# Side-chain swaps in a nanobody against a Desulfotignum response regulator receiver domain

Target, a response regulator receiver domain-containing protein from Desulfotignum: MIYAVLAAKDKQTFEKMAGVLQQSPMDIQWTDTGKSVLERISRAGEKGEKIDLVIMDETLADMTGRELVEQVTMTSPMTSCVAVSTLSADEFHETYEGYGVLMQLPPAPDAESGEKLVAILKKLNLIVI

Starting nanobody (VHH): QVQLQESGGGTVQPGGSLKLSCSAAPEIFSRFAIVGWFRQAPGQEREFVAGINLKRDKTYYADSVKGRFTISRDNAMNAVYLQMNSVKAEDTAVYYCAARLKDVEYEDFGQSVYWGQGTQVTVSS

Computed backbone of the complex, before any changes:
Amino acid sequence: MIYAVLAAKDKQTFEKMAGVLQQSPMDIQWTDTGKSVLERISRAGEKGEKIDLVIMDETLADMTGRELVEQVTMTSPMTSCVAVSTLSADEFHETYEGYGVLMQLPPAPDAESGEKLVAILKKLNLIVI
Amino acid sequence: QVQLQESGGGTVQPGGSLKLSCSAAPEIFSRFAIVGWFRQAPGQEREFVAGINLKRDKTYYADSVKGRFTISRDNAMNAVYLQMNSVKAEDTAVYYCAARLKDVEYEDFGQSVYWGQGTQVTVSS
């Protein structure tokens, strides 16, 4: 079971991709703020729970997705991140280098995006099929 | 394969100081993007203490250690340090260093975070 948080101002942003992800053993929670993501990670640690994956939109209600990636990867290194970005592949690599981001997502990620993410999670042995 | 070597743990009096070290072989250390210190007291979950982004030299601290602990790096020694000052009884824990490698394009998908074996810090009254 993968415990994932999807962070976006609008829940619909990830709806198509989430439909694909839910075909895997994954618990998906939604939130619209980076602060809520960080609070969930902190509370999970205190309760012996975990957050395995955070998927964040480029802009959240209280911070950018890039700001959130930095705080998540620094404070919870066992948590993987996937980020939406309009940057070119080269610019994304330079901007996100060192933060442990698994992949870049396009705006309004679709079923293909979900399939690519599942493939990466299988290679990392985070999903048991 | 990847070996993080922690050192510097031990017993220290309240208000005292201690310096922890986390190092790796040069060819391994050069692949680190982020290095952090975590701690675990008995019966508690592992918690974040301090971290450094090696590319930007940007440091982060848990609120409980701000102003007392300093994280730093030494590229010549392929090491990251945690200087612990004004220690309190609540700082008693096993301290772990952890390193996250550069992005997925430069490493095997099977591993992205490496942990040390831990070093005990005891603040004795």

Residues are numbered sequentially along each chain, without an antibody numbering scheme. All structures and outcomes were computed, and none was measured.

The site centred on the target's helical residues E70 to T75 and two loop segments, P77 to M78 and E97 to Y99. The starting binder laid framework residues F38, F48 and W115 against target M74, T75 and P77, while its CDR1 residue I34 lay against target T73, M74 and Y99. The binder's CDR2 faced the acidic target residues E70, E94 and E97, and its CDR3 reached both loops.

## CDR3 and the target loops

The first mutant carried R100E. In the binder's CDR3, R100 had hydrogen-bonded to the backbone of target P77 and rested against target P77 and Y99. With glutamate introduced, the predicted verdict for binding was severe impairment. No reliable pose emerged, so no new contacts could be read. Glutamate reverses the charge and cannot donate arginine's hydrogen bond, and either change may have mattered. The starting design remained the running best.

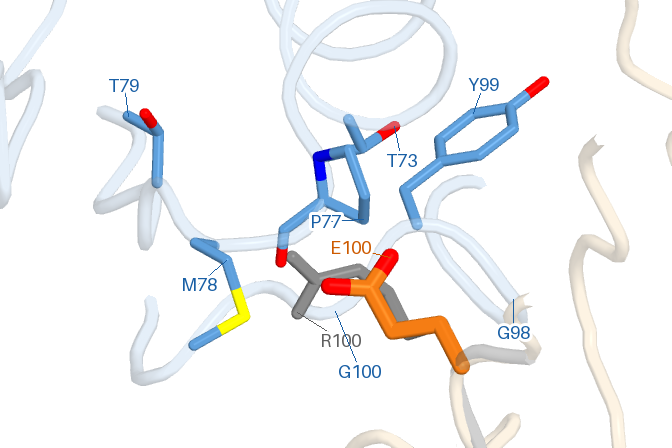
R100E, with the mutant laid onto the earlier pose, showing the old side chain in gray, the new one in orange and target residues, including P77 and Y99, in blue. Dashes in these pictures mark polar contacts in a single prediction; the text counts only contacts that most of the models share.

The next mutant combined K55L, K102R and V113T. Binder K55, in CDR2, had formed a salt bridge with target E97 and a hydrogen bond to the backbone of target E94. In CDR3, K102 had grazed target E97, and V113 had lain against target P77 and M78. Predicted target engagement was comparable to that of the running best, and the swaps were not kept. L55 now rested on target E97, R102 formed a salt bridge with it, and T113 only brushed target P77. The new salt bridge may have offset the losses, but the individual effects could not be separated.

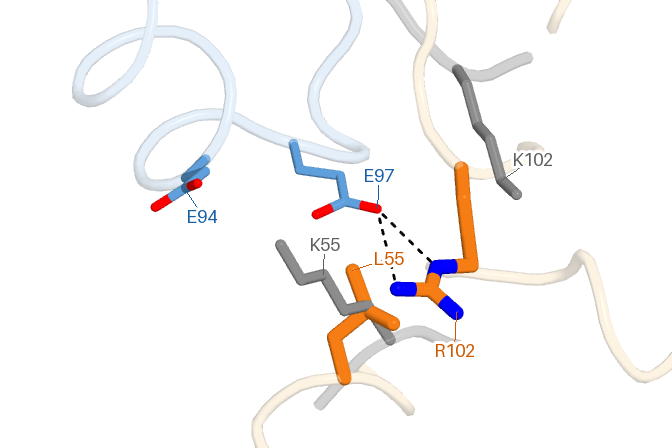
K55L and K102R beside target E94 and E97.

G110Q added a side chain at a CDR3 position that had no lasting contact with the target. The swap was predicted to strengthen binding and was carried forward. Q110 hydrogen-bonded to target S80, and binder K55 gained a bond to the backbone of target E97. Glutamine's length probably let it reach a polar partner unavailable to glycine.

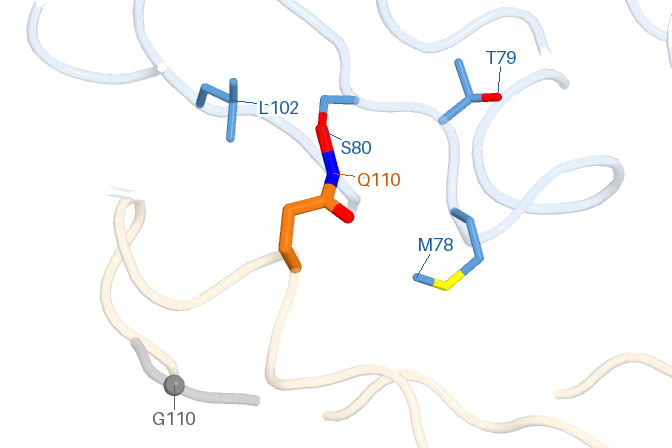
G110Q near target T79 and S80, with the old binder laid onto the new pose.

F109V changed the neighbouring CDR3 residue, whose ring had lain against target G100 and V101. It yielded a binder expected to grip the target more firmly than the running best, which it replaced. V109 touched target G100 and L102, and binder R100 gained contact with target T73. The smaller hydrophobic side chain may have let CDR3 settle more comfortably.

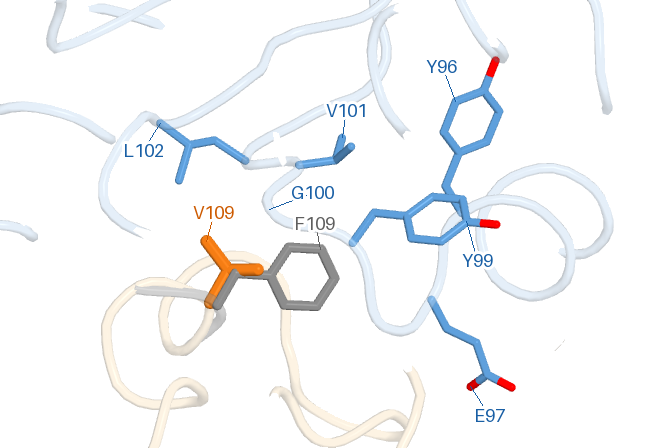
F109V beside target G100, V101 and L102.

R100F replaced the CDR3 arginine, which by now touched target T73, G98 and Y99 and still bonded to the target P77 backbone. Carrying phenylalanine, the binder was predicted to be greatly impaired, and the swap was dropped. F100 lay against target T73 and P77 without a hydrogen bond, and binder K55 lost its bonds to the backbone of target T95 and E97. Nonpolar bulk apparently could not replace arginine's charged, hydrogen-donating tip.

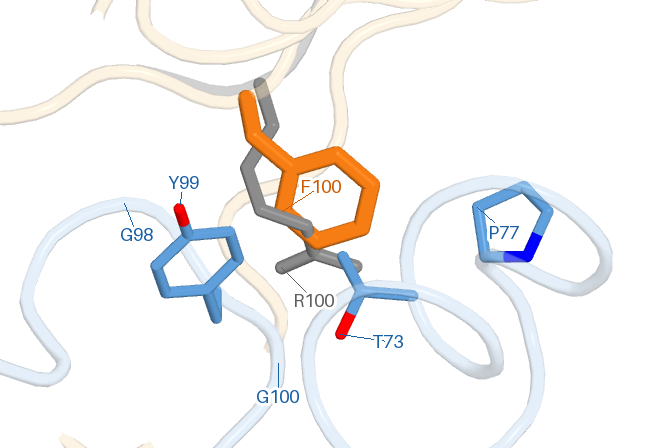
R100F among target T73, P77, G98 and Y99.

S112V altered a CDR3 serine with no persistent target contact. Introduced into the running best, it produced a large predicted loss in binding and was not kept. V112 reached target L124, but the pose shifted, and binder I34 and F48 both lost contact with target M74. The added hydrophobic contact may have come at the cost of packing on the helix.

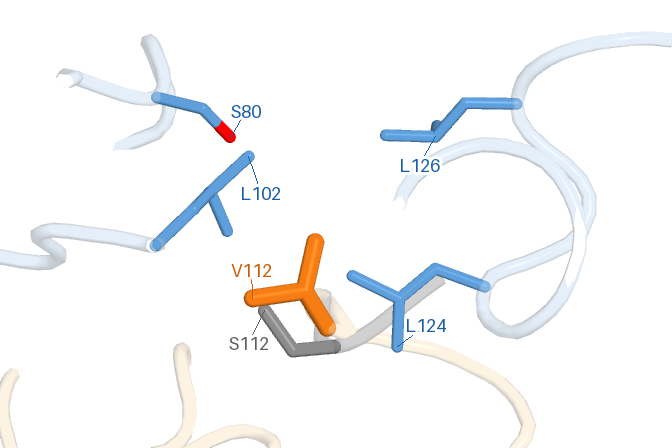
S112V near target L102 and L124, with the old binder laid onto the new pose.

## CDR1 and target G98 and Y99

A33G removed the CDR1 methyl group that had rested on target G98. The computed verdict for binding was impairment, so alanine stayed. G33 scarcely reached target G98, the pose moved, and binder F48 lost contact with target M74. The methyl group may have helped seat the loop in this pose.

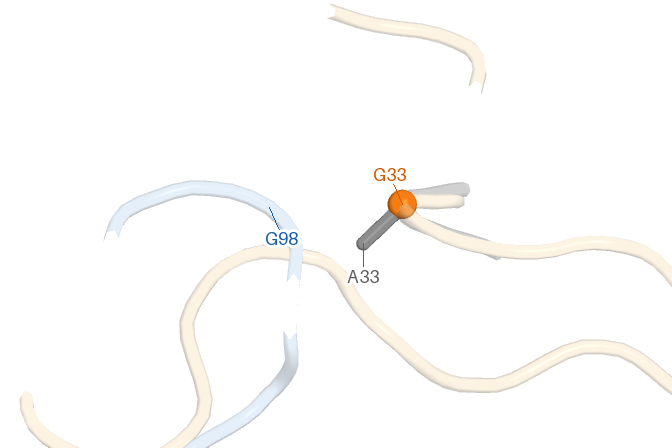
A33G beside target G98, with the old binder laid onto the new pose.

I34A, Y106S and Q110G were tried together. In CDR1, I34 had touched target T73, M74 and Y99. In CDR3, Y106 had lain against target H93, L102 and M103, and Q110 had bonded to target S80. Modelled engagement fell far below that of the running best, and the mutant was discarded. A34 retained only target M74, S106 skimmed target V101 and L102, and G110 made no stable contact. Lost packing and hydrogen bonding plausibly contributed, although no single swap could be blamed for the whole drop.

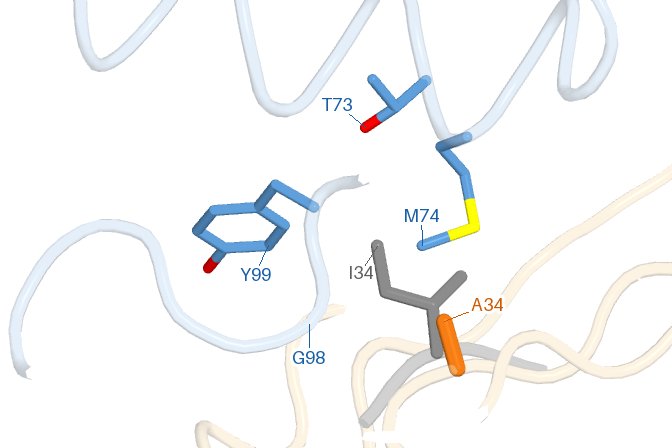
I34A beside target T73, M74 and Y99.

## Charged side chains of CDR2 and CDR3

R56Q neutralised a CDR2 arginine that formed a salt bridge with target E70 but also sat near the positive target R66. It was predicted to weaken binding and was not retained. Q56 made only marginal contact with target E70, and binder K55 lost its bonds to the backbone of target T95 and E97. The salt bridge was probably worth more than any relief from repulsion.

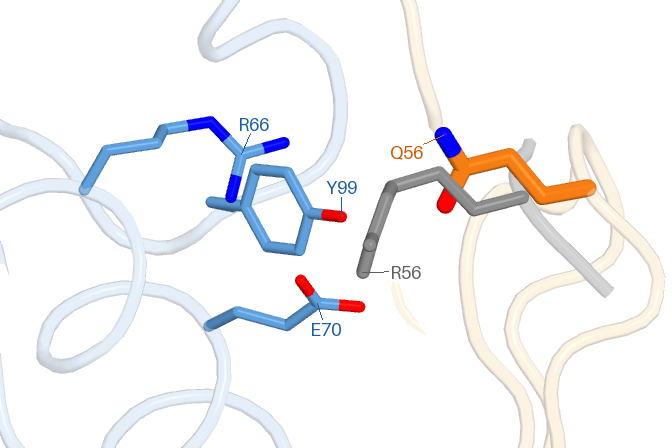
R56Q near target R66, E70 and Y99.

R100E was then tried on the binder carrying V109 and Q110, in which R100 touched target T73, G98 and Y99 and bonded to the target P77 backbone. It yielded a binder expected to grip far less firmly, and arginine stayed. The mutant again could not be placed reliably, suggesting that an acid suited this position poorly in either background.

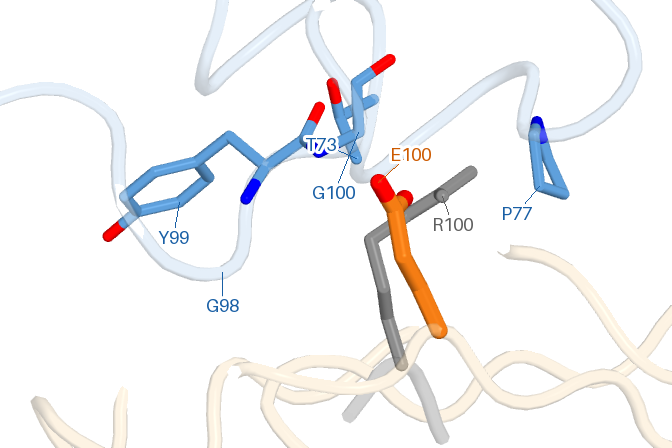
R100E among target T73, P77, G98 and Y99.

D103S changed a CDR3 aspartate that only grazed target E97. Carrying serine, the binder was impaired in predicted binding, and the running best stood. S103 had no steady target contact, the pose shifted, and binder R56 lost its salt bridge with target E70. The aspartate's own slight contact did not explain the loss, though it may have supported the loop's shape.

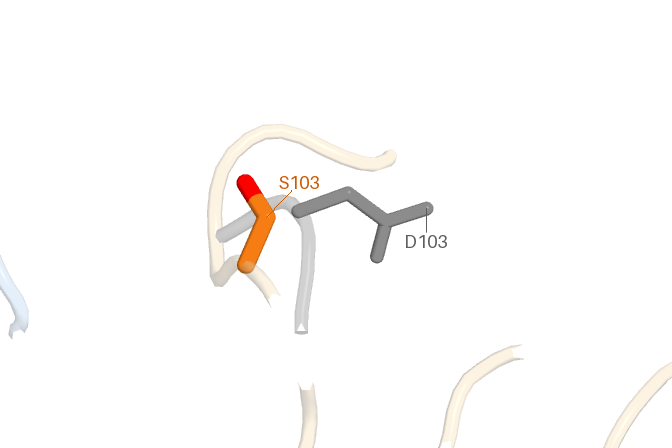
D103S, with the old binder laid onto the new pose and no target residue close enough to be drawn.

Another mutant combined K55L, R100T and Y106N. Binder K55 had bonded to the backbone of target E94, T95 and E97, binder R100 had bonded to that of target P77, and binder Y106 had touched target H93, L102 and M103. Introduced into the running best, the swaps produced a large computed loss in binding and were dropped. No dependable pose was obtained. Removing R100 was a plausible cause given the other swaps there, but this mutant did not isolate it.

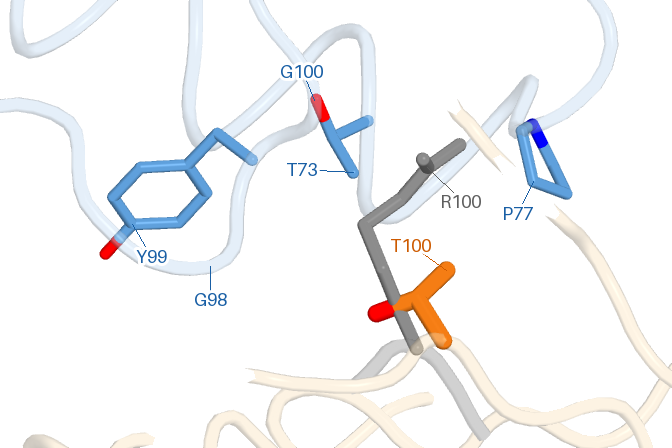
R100T among target T73, P77, G98 and Y99.

## Around target G98 and M74

A33T enlarged the CDR1 alanine resting on target G98. With threonine introduced, the predicted verdict was improvement, and this mutant became the running best. T33 kept the contact and added a hydrogen bond to the target G98 backbone. Binder R100 gained a hydrogen bond to target T73, while binder Y60 lost one to target E70. Threonine probably suited the exposed backbone by offering both a methyl group and a hydroxyl.

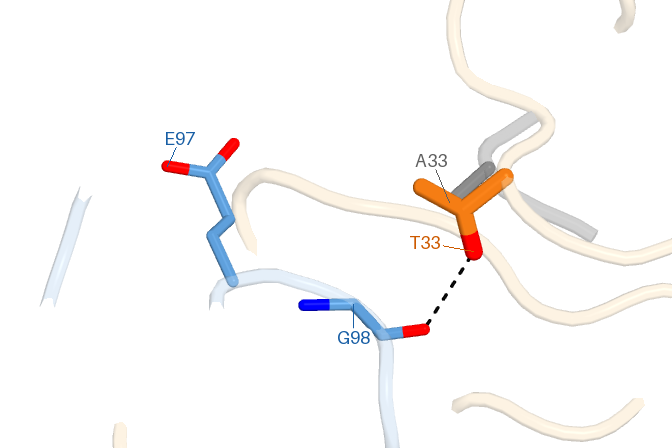
A33T beside target E97 and G98.

G51T changed a CDR2 glycine that had only brushed target M74. Predicted engagement was sharply reduced relative to the running best, and the swap was set aside. T51 lay against target M74 and bonded to its backbone, but binder F48 lost contact with that methionine, and binder N53 no longer rested on target Y99. In this background, the added bulk may have displaced more useful contacts than it supplied.

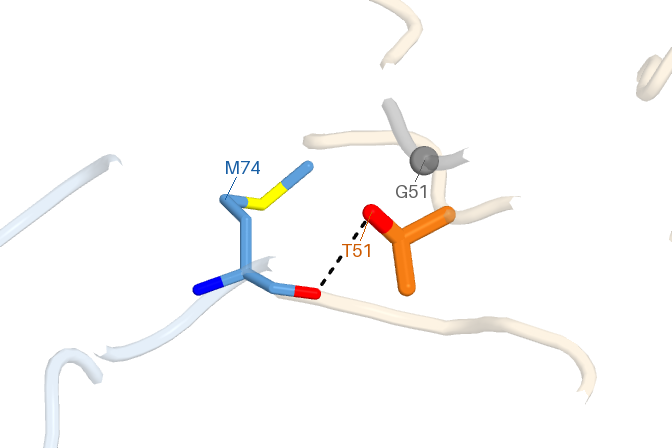
G51T beside target M74.

T33G, G51T and S112V were then combined. Binder T33 had touched and hydrogen-bonded to target G98, binder G51 had grazed target M74, and binder S112 had lacked a steady partner. Together the swaps were predicted to strengthen binding, and they were kept. In a shifted pose, G33 barely reached target G98, T51 touched and bonded to target M74, and V112 met target L124. Binder F38 lost target T75 and gained target M78, while binder N53 gained contact with target M74 and a bond to the target G98 backbone. Each new residue had lowered predicted binding when introduced alone, so the gain appeared to depend on the combination. Glycine may have left room for a pose that accommodated both larger side chains.

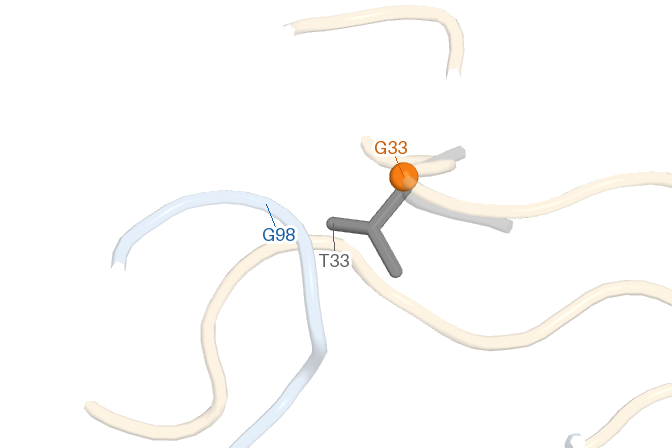
T33G beside target G98, with the old binder laid onto the new pose.

## The whole interface

This last mutant was the overall best, with predicted binding far better than at the start and a confidently modelled interface. It differed from the starting nanobody by A33G, G51T, F109V, G110Q and S112V.

Final nanobody: QVQLQESGGGTVQPGGSLKLSCSAAPEIFSRFGIVGWFRQAPGQEREFVATINLKRDKTYYADSVKGRFTISRDNAMNAVYLQMNSVKAEDTAVYYCAARLKDVEYEDVQQVVYWGQGTQVTVSS

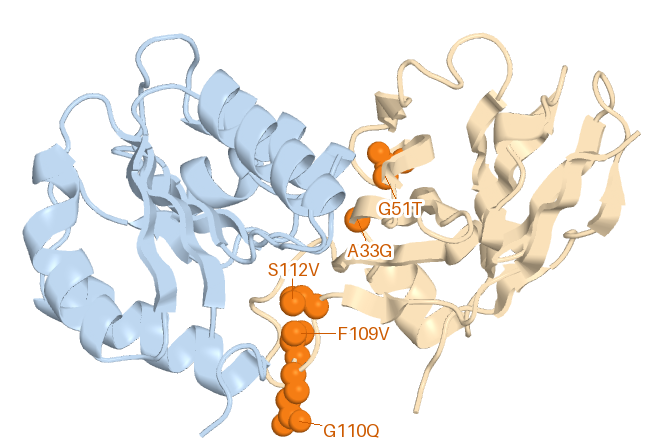
The final complex, with the target in pale blue, the binder in pale orange and side chains that differ from the start as orange spheres.

The predictions most consistently favored arginine at binder position 100, which in the final model hydrogen-bonded to target S80 and the backbone of target P77, Y99 and G100. Around it, hydrophobic binder residues I34, F38, F48, V113 and W115 covered the target surface from T73 to M78, although none was swapped alone. The target's acidic edge suited a basic CDR2. Binder K55 and K58 finally paired with target E97 and E70, respectively, and binder R56 bonded to the backbone of target E94, T95 and E97.

In CDR3, the predictions favored a compact valine at 109 and glutamine at 110, which ended beside target L124 and N125. Binder position 33 favored threonine as a single swap, whereas G33, T51 and V112 were favored only as a set. The predictions argued against replacing binder R100, neutralising binder R56 or D103, or trimming binder I34, Y106 and Q110 together. They also cautioned against judging a swap by its own new contact without checking the rest of the interface.